Student: The target is an acyl-CoA thioesterase from Bacillota: MIMTKRWQDSYTEQVQILMPEHINGANRLFGGRLLSWIDVVAAVTARRHSGYDVTTACVDHLQFLGPAHMNDTVLLTGRITWTGRTSMEVRVDTYTETRGVRKHVNRAYLVMVAIDENETPVKVPSLLIETEEDKAEWEAAEKRKEERNRKRAEG

The starting minibinder is: MLTAAEEAQVRAYRTMYEIVLDAWRRGLSTDEDLEWFVGWLDDRDLPPPLRELAARFRAEARRLIRARR

Backbone model:
């Protein structure tokens, strides 16, 4: 088993063309379709990092930042930002693309847990921190984790 | 009895449903969008506790849609 990986080793892209069945009555991609695509991209990214099946443990900071319309090309990207022992945080970015111009319309952070065939959590490779950007992403992920833990303790 | 992993997954799916339901309540999505999502969730190959949860979400969504008509 590889003990340390770069986020680039598991980076994932998914491309869709928005079709009538993807668009709501306000002529926008919203709600459950986008969320299902985000979950899949996060899962594939986490499977690539861990080498195991994964399950979604947390959906955090999901916000719709802008519109997407019929016939837009939609790009979703996934990258690992942080790892624990059995868990991984994946940042999923959603863009629209028209004539090569890319507009950022959504960012979400999901926590994925690697599991074996008995659905028992398994250890994942560590994440190699190579750049200042990597370090900033790791530190931001730790703050998100701390905030989640604080809110659960208050509840 | 749920394992720790199953409990986390239950919380995550509940969060997903709440996001989708909130969008529907605010008029940002259609009855069809809500029905699609709960159907997608229910059709996943899930452990028994999560299958039961997905079925409850689907039943609730159908009831809410009917009440709004």
């Amino acid at each position: 088993m590889i003990m340390t990986k770069r986020w680039q080793d598991s980076y994932t892209e998914q491309v869709q063309i928005l079709m009538p069945e993807h668009i709501n009555g306000a002529n926008r991609l919203f709600g459950g379709r986008l969320l299902s695509w985000i979950d899949v991209v996060a899962a594939v990214t986490a499977r690539r990092h861990s080498g195991y099946d994964v399950t979604t443990a947390c959906v955090d900071h999901l916000q719709f930042l802008g519109p997407a319309h019929m016939n837009d090309t939609v790009l979703l990207t996934g990258r690992i930002t942080w790892t624990g022992r059995t868990s991984m945080e994946v940042r999923v970015d959603t863009y629209t693309e028209t004539r090569g111009v890319r507009k950022h319309v959504n960012r979400a952070y999901l926590v994925m847990v690697a599991i074996d065939e008995n659905e028992t959590p398994v250890k994942v490779p560590s994440l190699l921190i190579e750049t200042e950007e990597d370090k900033a992403e790791w530190e931001a992920a730790e703050k998100r984790k701390e905030e989640r833990n604080r809110k659960r303790a208050e509840g | 009895m749920l394992t720790a992993a199953e409990e986390a997954q239950v919380r995550a799916y509940r969060t997903m449903y709440e996001i989708v339901l909130d969008a529907w309540r605010r008029g940002l999505s259609t009855d069809e969008d809500l029905e699609w999502f709960v159907g997608w969730l229910d059709d996943r190959d899930l452990p028994p506790p999560l299958r039961e949860l997905a079925a409850r979400f689907r039943a609730e969504a159908r009831r809410l849609i009917r009440a709004r008509r």

All structures and binding effects here are computed predictions, with no experimental measurements behind them.

What happens with E6P/Q9T/V20I? In the binder's first helix, E6 lies near the target's like-charged E119, Q9 hydrogen-bonds to target T55, and V20 rests on target G32.

Tutor: That design underperforms in silico, so we keep the starting sequence. P6 has no steady contact, T9 bonds to target T55 and the T56 backbone, and I20 spreads over target G31, G32 and L35. These added contacts don't explain the loss, and no single edit can be blamed.

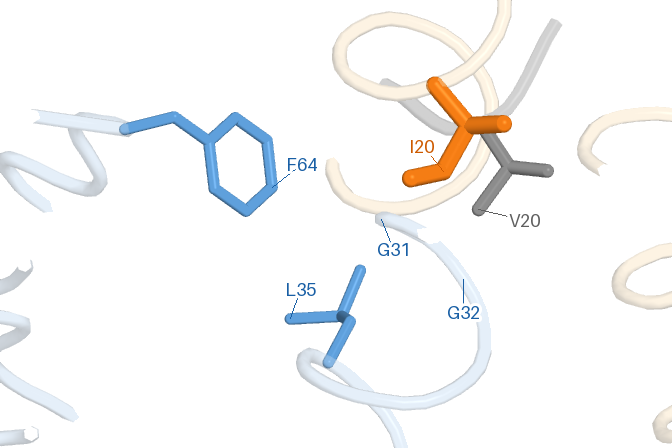
V20I beside target G31, G32 and L35, with the old side chain gray, the new one orange and target residues blue. Dashes in these pictures mark polar contacts in a single prediction; the description keeps to bonds found in a majority of the models.

Student: And S29G/D33E/W36R? Loop residue S29 grazes target N24. In the second helix, D33 leans on N24 and W36 covers target G32, R33 and S36.

Tutor: It is far less likely to bind, by the model, which finds no reliable pose. One possible cause is replacing a broad aromatic ring with a positive charge beside target R33.

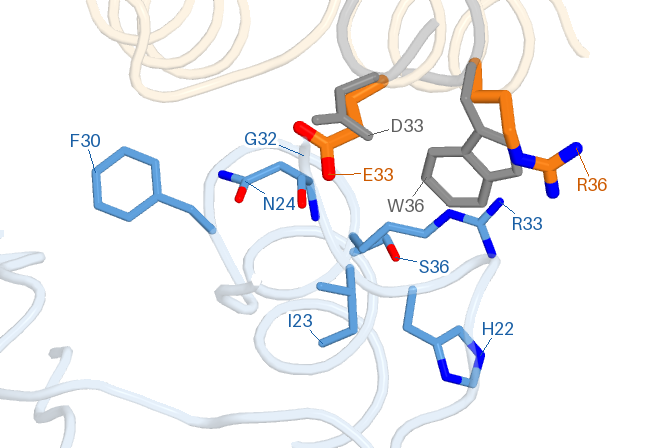
D33E and W36R overlaid on the earlier pose, near target N24, G32, R33 and S36.

Student: What about R44E alone? This binder loop arginine only brushes target D39.

Tutor: The edit is computed to be strongly unfavorable, and the binder's placement becomes uncertain. Reversing the charge probably sets two carboxylates against each other. Charge acts at a distance, so even a light contact can matter.

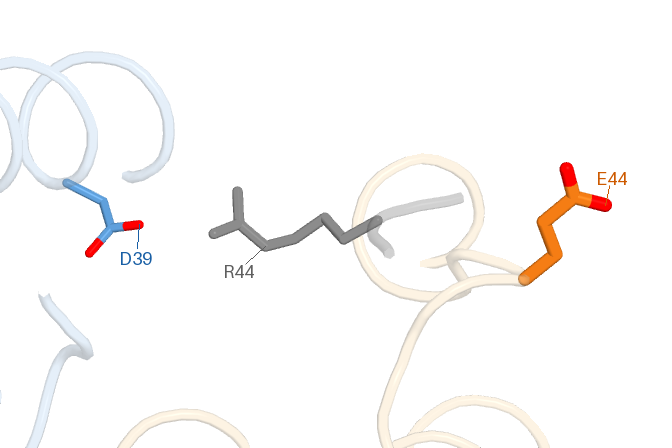
R44E overlaid on the earlier pose, near target D39.

Student: Suppose we try A5V/D33S/R44E. Binder A5, in the first helix, just reaches target E119 and P121, while D33 meets target N24 and R44 is near target D39.

Tutor: It underperforms badly in silico, again without a dependable pose. R44E does that alone, so we learn little about the other two edits.

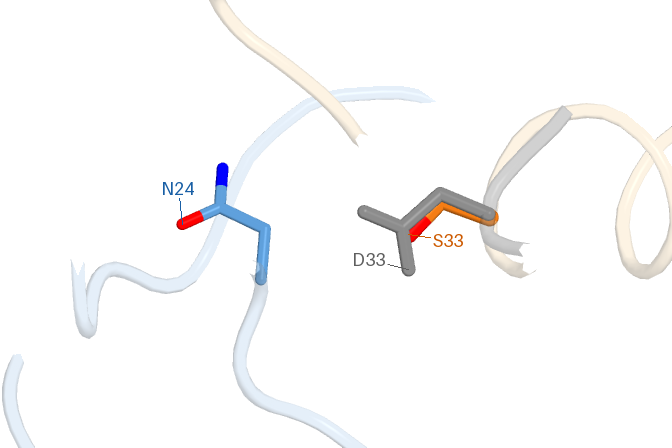
D33S overlaid on the earlier pose, near target N24.

Student: How does Q9M fare? The glutamine both touches and hydrogen-bonds to target T55.

Tutor: It is about as likely to bind, by the model, and the working design stays unchanged. Methionine lies against T55 without the hydrogen bond, suggesting that nonpolar contact can serve equally well here.

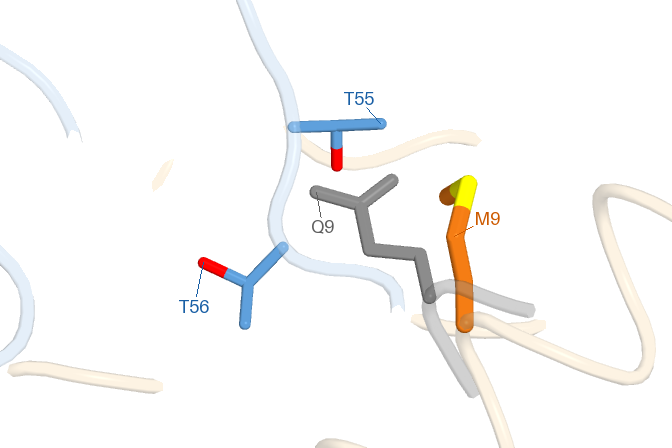
Q9M beside target T55 and T56.

Student: What does V20H do, where the valine sits on target G32?

Tutor: It is computed to be highly unfavorable, with no trustworthy pose. Glycine lets the binder's helix approach the target backbone closely, and a bulky polar ring probably doesn't fit there.

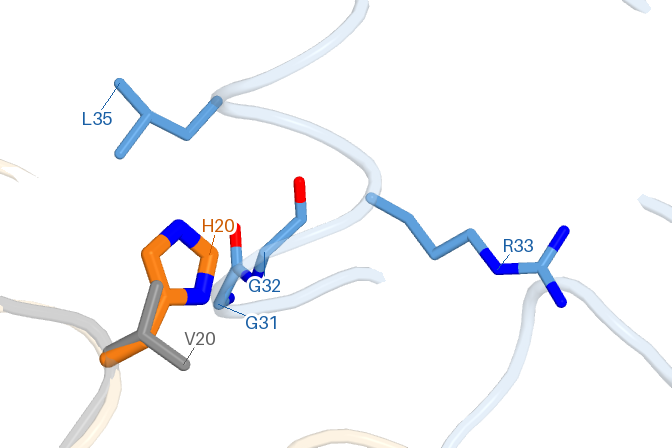
V20H overlaid on the earlier pose, near target G31, G32, R33 and L35.

Student: And L28E? This binder loop leucine rests on target F30 and makes a backbone hydrogen bond with target N24.

Tutor: It outperforms the start in silico and becomes the working design. E28 only skims N24 and F30, while binder P47 gains contact with target E119. The contacts offer no clear reason for the gain.

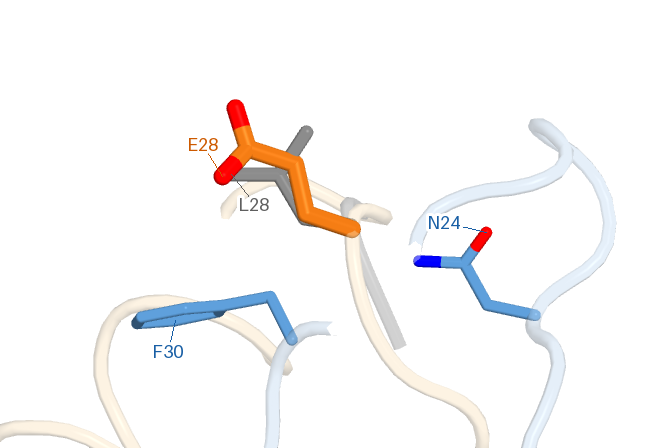
L28E beside target N24 and F30.

Student: What about V20A/A23E/D33Q? In the working design, V20 touches target G32, A23 in the first helix has no steady partner, and D33 hydrogen-bonds to the G32 backbone.

Tutor: This design is much more likely to bind, by the model, and all three edits carry forward. E23 hydrogen-bonds to target N24 and the G31 backbone, Q33 bonds to the backbone of target E21 and I23, and both lie against target F30. A20 hardly meets G32, and binder W36 leaves it. Binder E28 now pairs backbone to backbone with target G25 and touches target A26, while binder S29 meets F30.

Plausibly, the smaller residue makes room while the long polar ones reach exposed backbone, but their contributions can't be separated.

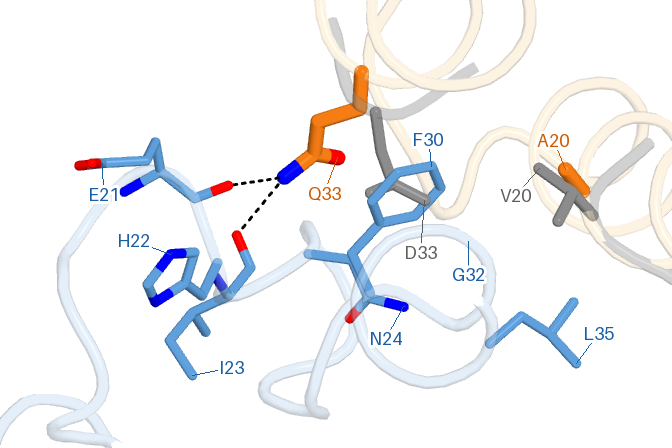
D33Q and V20A near target E21, I23, N24, F30 and G32.

Student: How about Y13A/S29A/E52R? Y13 in the first helix grazes target T56, S29 touches target F30, and E52 in the third helix has no steady contact.

Tutor: Together they are computed to be roughly neutral and aren't adopted. A29 still touches F30, and neither A13 nor R52 has a lasting partner. The old side chains seem to contribute little.

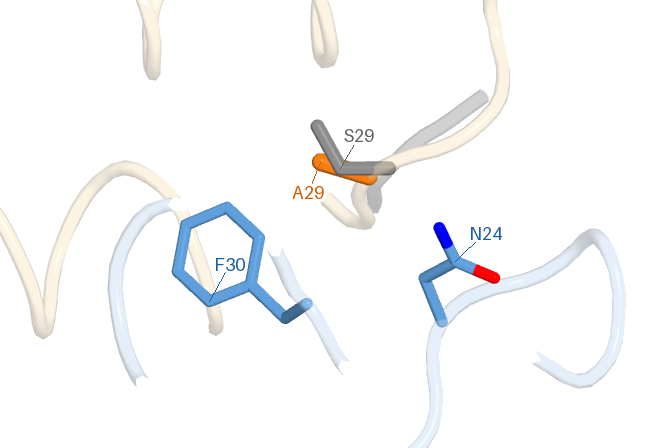
S29A beside target N24 and F30.

Student: And Q9N/E23D/E28I? Q9 bonds to target T55, E23 engages target N24, F30 and G31, and E28 meets target G25 and A26.

Tutor: That underperforms the working design in silico. N9 bonds to target T55 and the T56 backbone, but D23 keeps only the G31 bond, and I28 shifts to target N24 and R28. Binder M16 gains target D39, while binder R11 and P47 lose target R152 and E119. Aspartate's shorter reach and the altered loop are both possible causes.

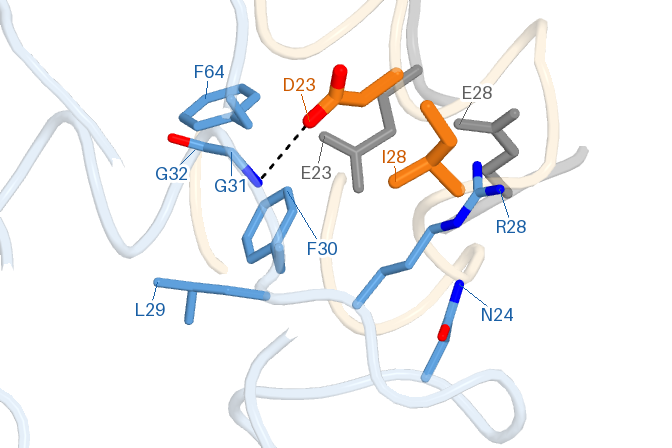
E23D and E28I near target N24, R28, F30 and G31.

Student: What comes of M16L/E28Q/P47K? M16 in the first helix contacts target L35, T56 and V59, E28 pairs with target G25, and loop residue P47 touches target E119.

Tutor: By the model, it is less likely to bind. L16 loses T56, Q28 trades G25 and A26 for a backbone bond with target N24, and K47 still touches E119. Binder E23 swaps its N24 bond for one to the target's G32 backbone. Either the shorter residue at 16 or the rearranged loop could be responsible.

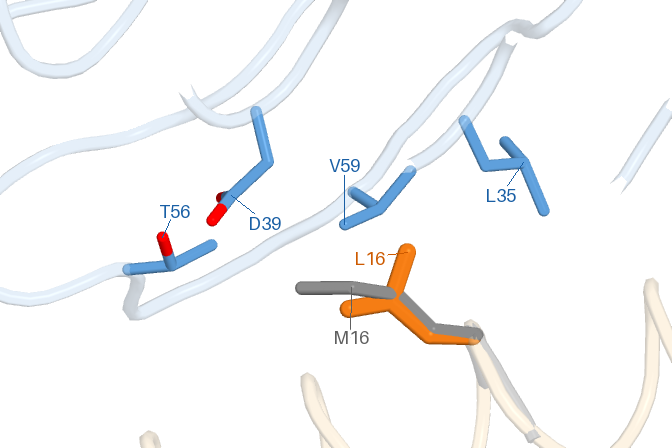
M16L among target L35, D39, T56 and V59.

Student: Consider A8L/E28Q/F37L. A8 in the first helix touches target A57, E28 meets target G25 and A26, and F37 in the second helix covers target F30, G32 and L35.

Tutor: The combination is computed to be very unfavorable. L8 adds target V113, but Q28 again moves to target N24, and L37 retains only G32. Binder I19 and R11 also lose target L35 and R152. I suspect the missing ring, though it isn't isolated here.

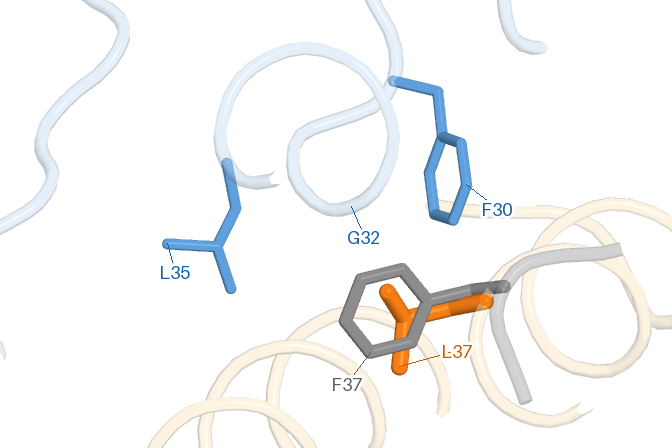
F37L beside target F30, G32 and L35.

Student: Then what about F37I alone, at that same patch?

Tutor: In silico it underperforms by a wide margin, with no convincing pose. Both aliphatic replacements appear in poor designs, so hydrophobicity alone seems insufficient. The flat ring probably spans target F30 to L35 in a way they cannot.

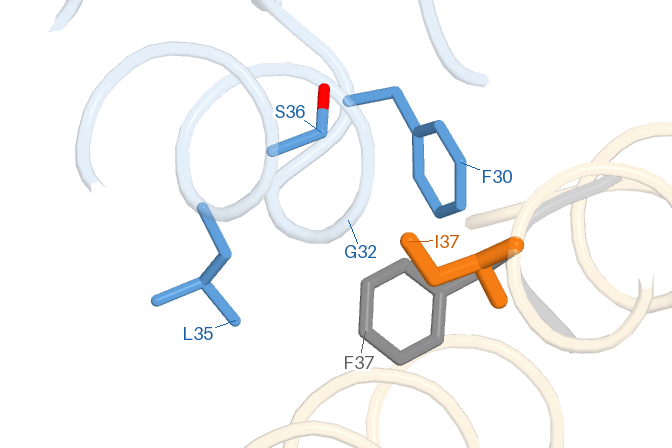
F37I near target F30, G32, L35 and S36.

Student: And S29I/W40Y/P47K? S29 touches target F30, W40 in the second helix lies over target S36 and D39, and P47 meets target E119.

Tutor: It is far less likely to bind, by the model, and its position is unresolved. P47K has appeared with the pose intact, so suspicion falls on the smaller ring at 40 or the branched bulk at 29.

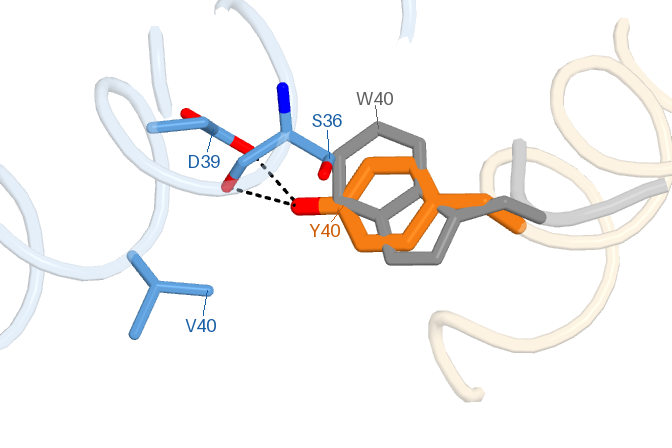
W40Y beside target S36, D39 and V40.

Student: What if E28L restores the original leucine? The glutamate currently sits against target G25 and A26.

Tutor: The reversal is computed to be unfavorable. L28 returns to a backbone bond with target N24. Binder E23 gains a bond to target G32, but binder Q33 loses its bond to target E21, and binder F37 loses target F30. Isoleucine and glutamine at 28 also shift to N24, so glutamate may help seat this loop, perhaps through attraction to target R28.

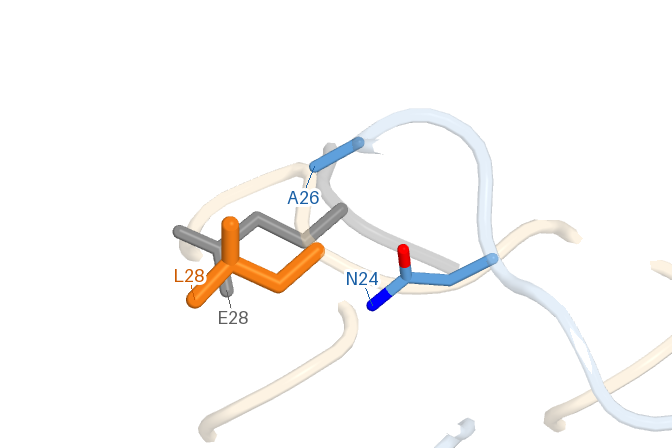
E28L beside target N24 and A26.

Student: How does T15I/Q33F/L34V do? T15 in the first helix brushes target V59, Q33 bonds to the backbone of target E21 and I23, and neighboring L34 skims target F30.

Tutor: It underperforms severely in silico, and no pose is credible. Phenylalanine cannot make the glutamine's side-chain hydrogen bonds, which is a likely cause, although the two β-branched residues may also strain their helices.

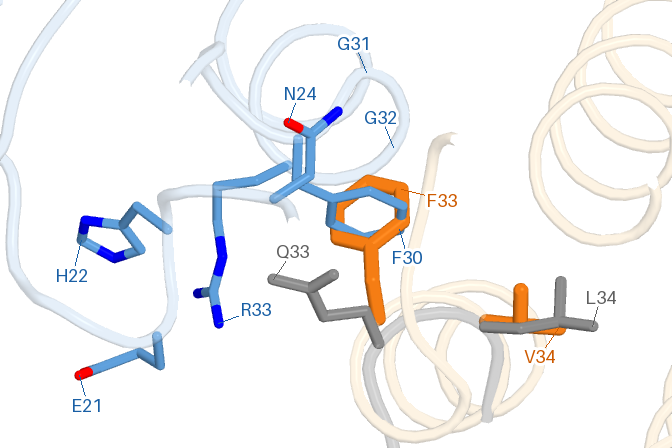
Q33F and L34V overlaid on the earlier pose, near target E21, N24 and F30.

Student: And E23V? The glutamate bonds to target N24 and the G31 backbone while resting on target F30.

Tutor: The model makes it much less likely to bind and cannot place it reliably. Valine forfeits both hydrogen bonds. Since earlier designs with alanine here do hold a pose, its branched shape may also fit poorly.

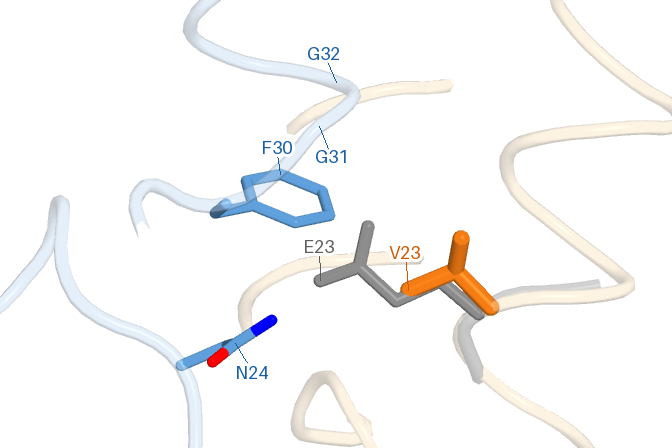
E23V overlaid on the earlier pose, near target N24, F30, G31 and G32.

Student: What about A5L? The alanine now only grazes target P121.

Tutor: It is computed to be favorable and joins the working design. Leucine reaches target T55, V113 and P121, probably filling a largely nonpolar patch that alanine is too short to cover.

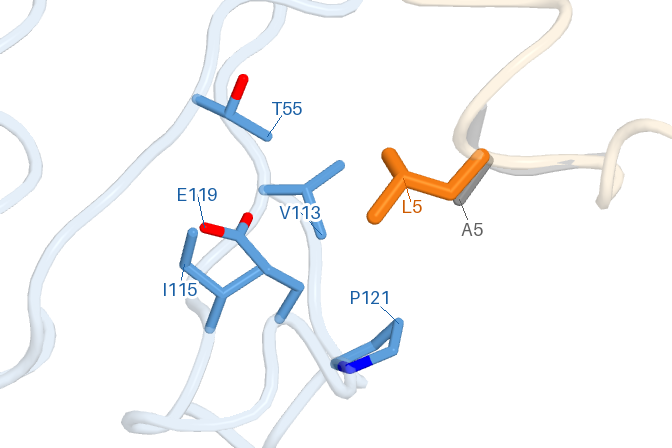
A5L among target T55, V113, I115, E119 and P121.

Student: Which design comes out best overall?

Tutor: That one. It carries A5L/V20A/A23E/L28E/D33Q, has a confidently predicted interface, and far outperforms the start in silico. Its sequence is: MLTALEEAQVRAYRTMYEIALDEWRRGESTDEQLEWFVGWLDDRDLPPPLRELAARFRAEARRLIRARR

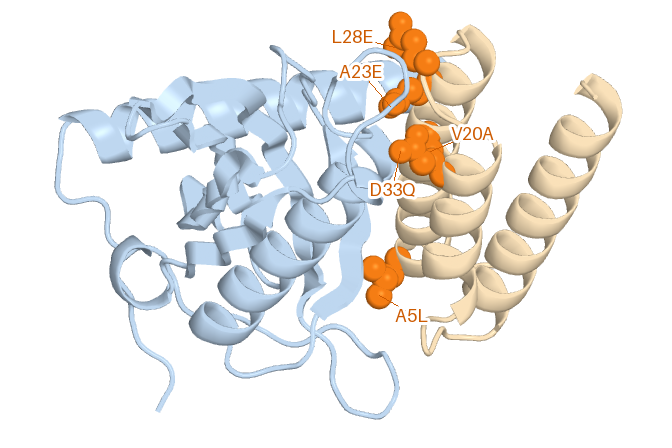
The final complex, with the target pale blue, the binder pale orange and side chains that differ from the start as orange spheres.

Student: So what does this target want from a binder?

Tutor: The predictions favor nonpolar contact along the first helix: L5 against target V113 and P121, A8 and A12 over target A57, and M16 on target L35 and V59. In the second helix they favor aromatics, most clearly F37 across target F30, G32 and L35, with W36 and W40 flanking target S36.

At the target's loop around N24, they favor long polar side chains, binder E23 and Q33, that reach backbone groups. Charges should complement the target: in the final model, binder E28 forms a salt bridge with target R28, and binder R44 with target D39.

The predictions argue against bulk at binder position 20, an acid at 44, valine at 23, and giving up the glutamate at 28 or the ring at 37. Binder positions 9, 13 and 52 appear more forgiving.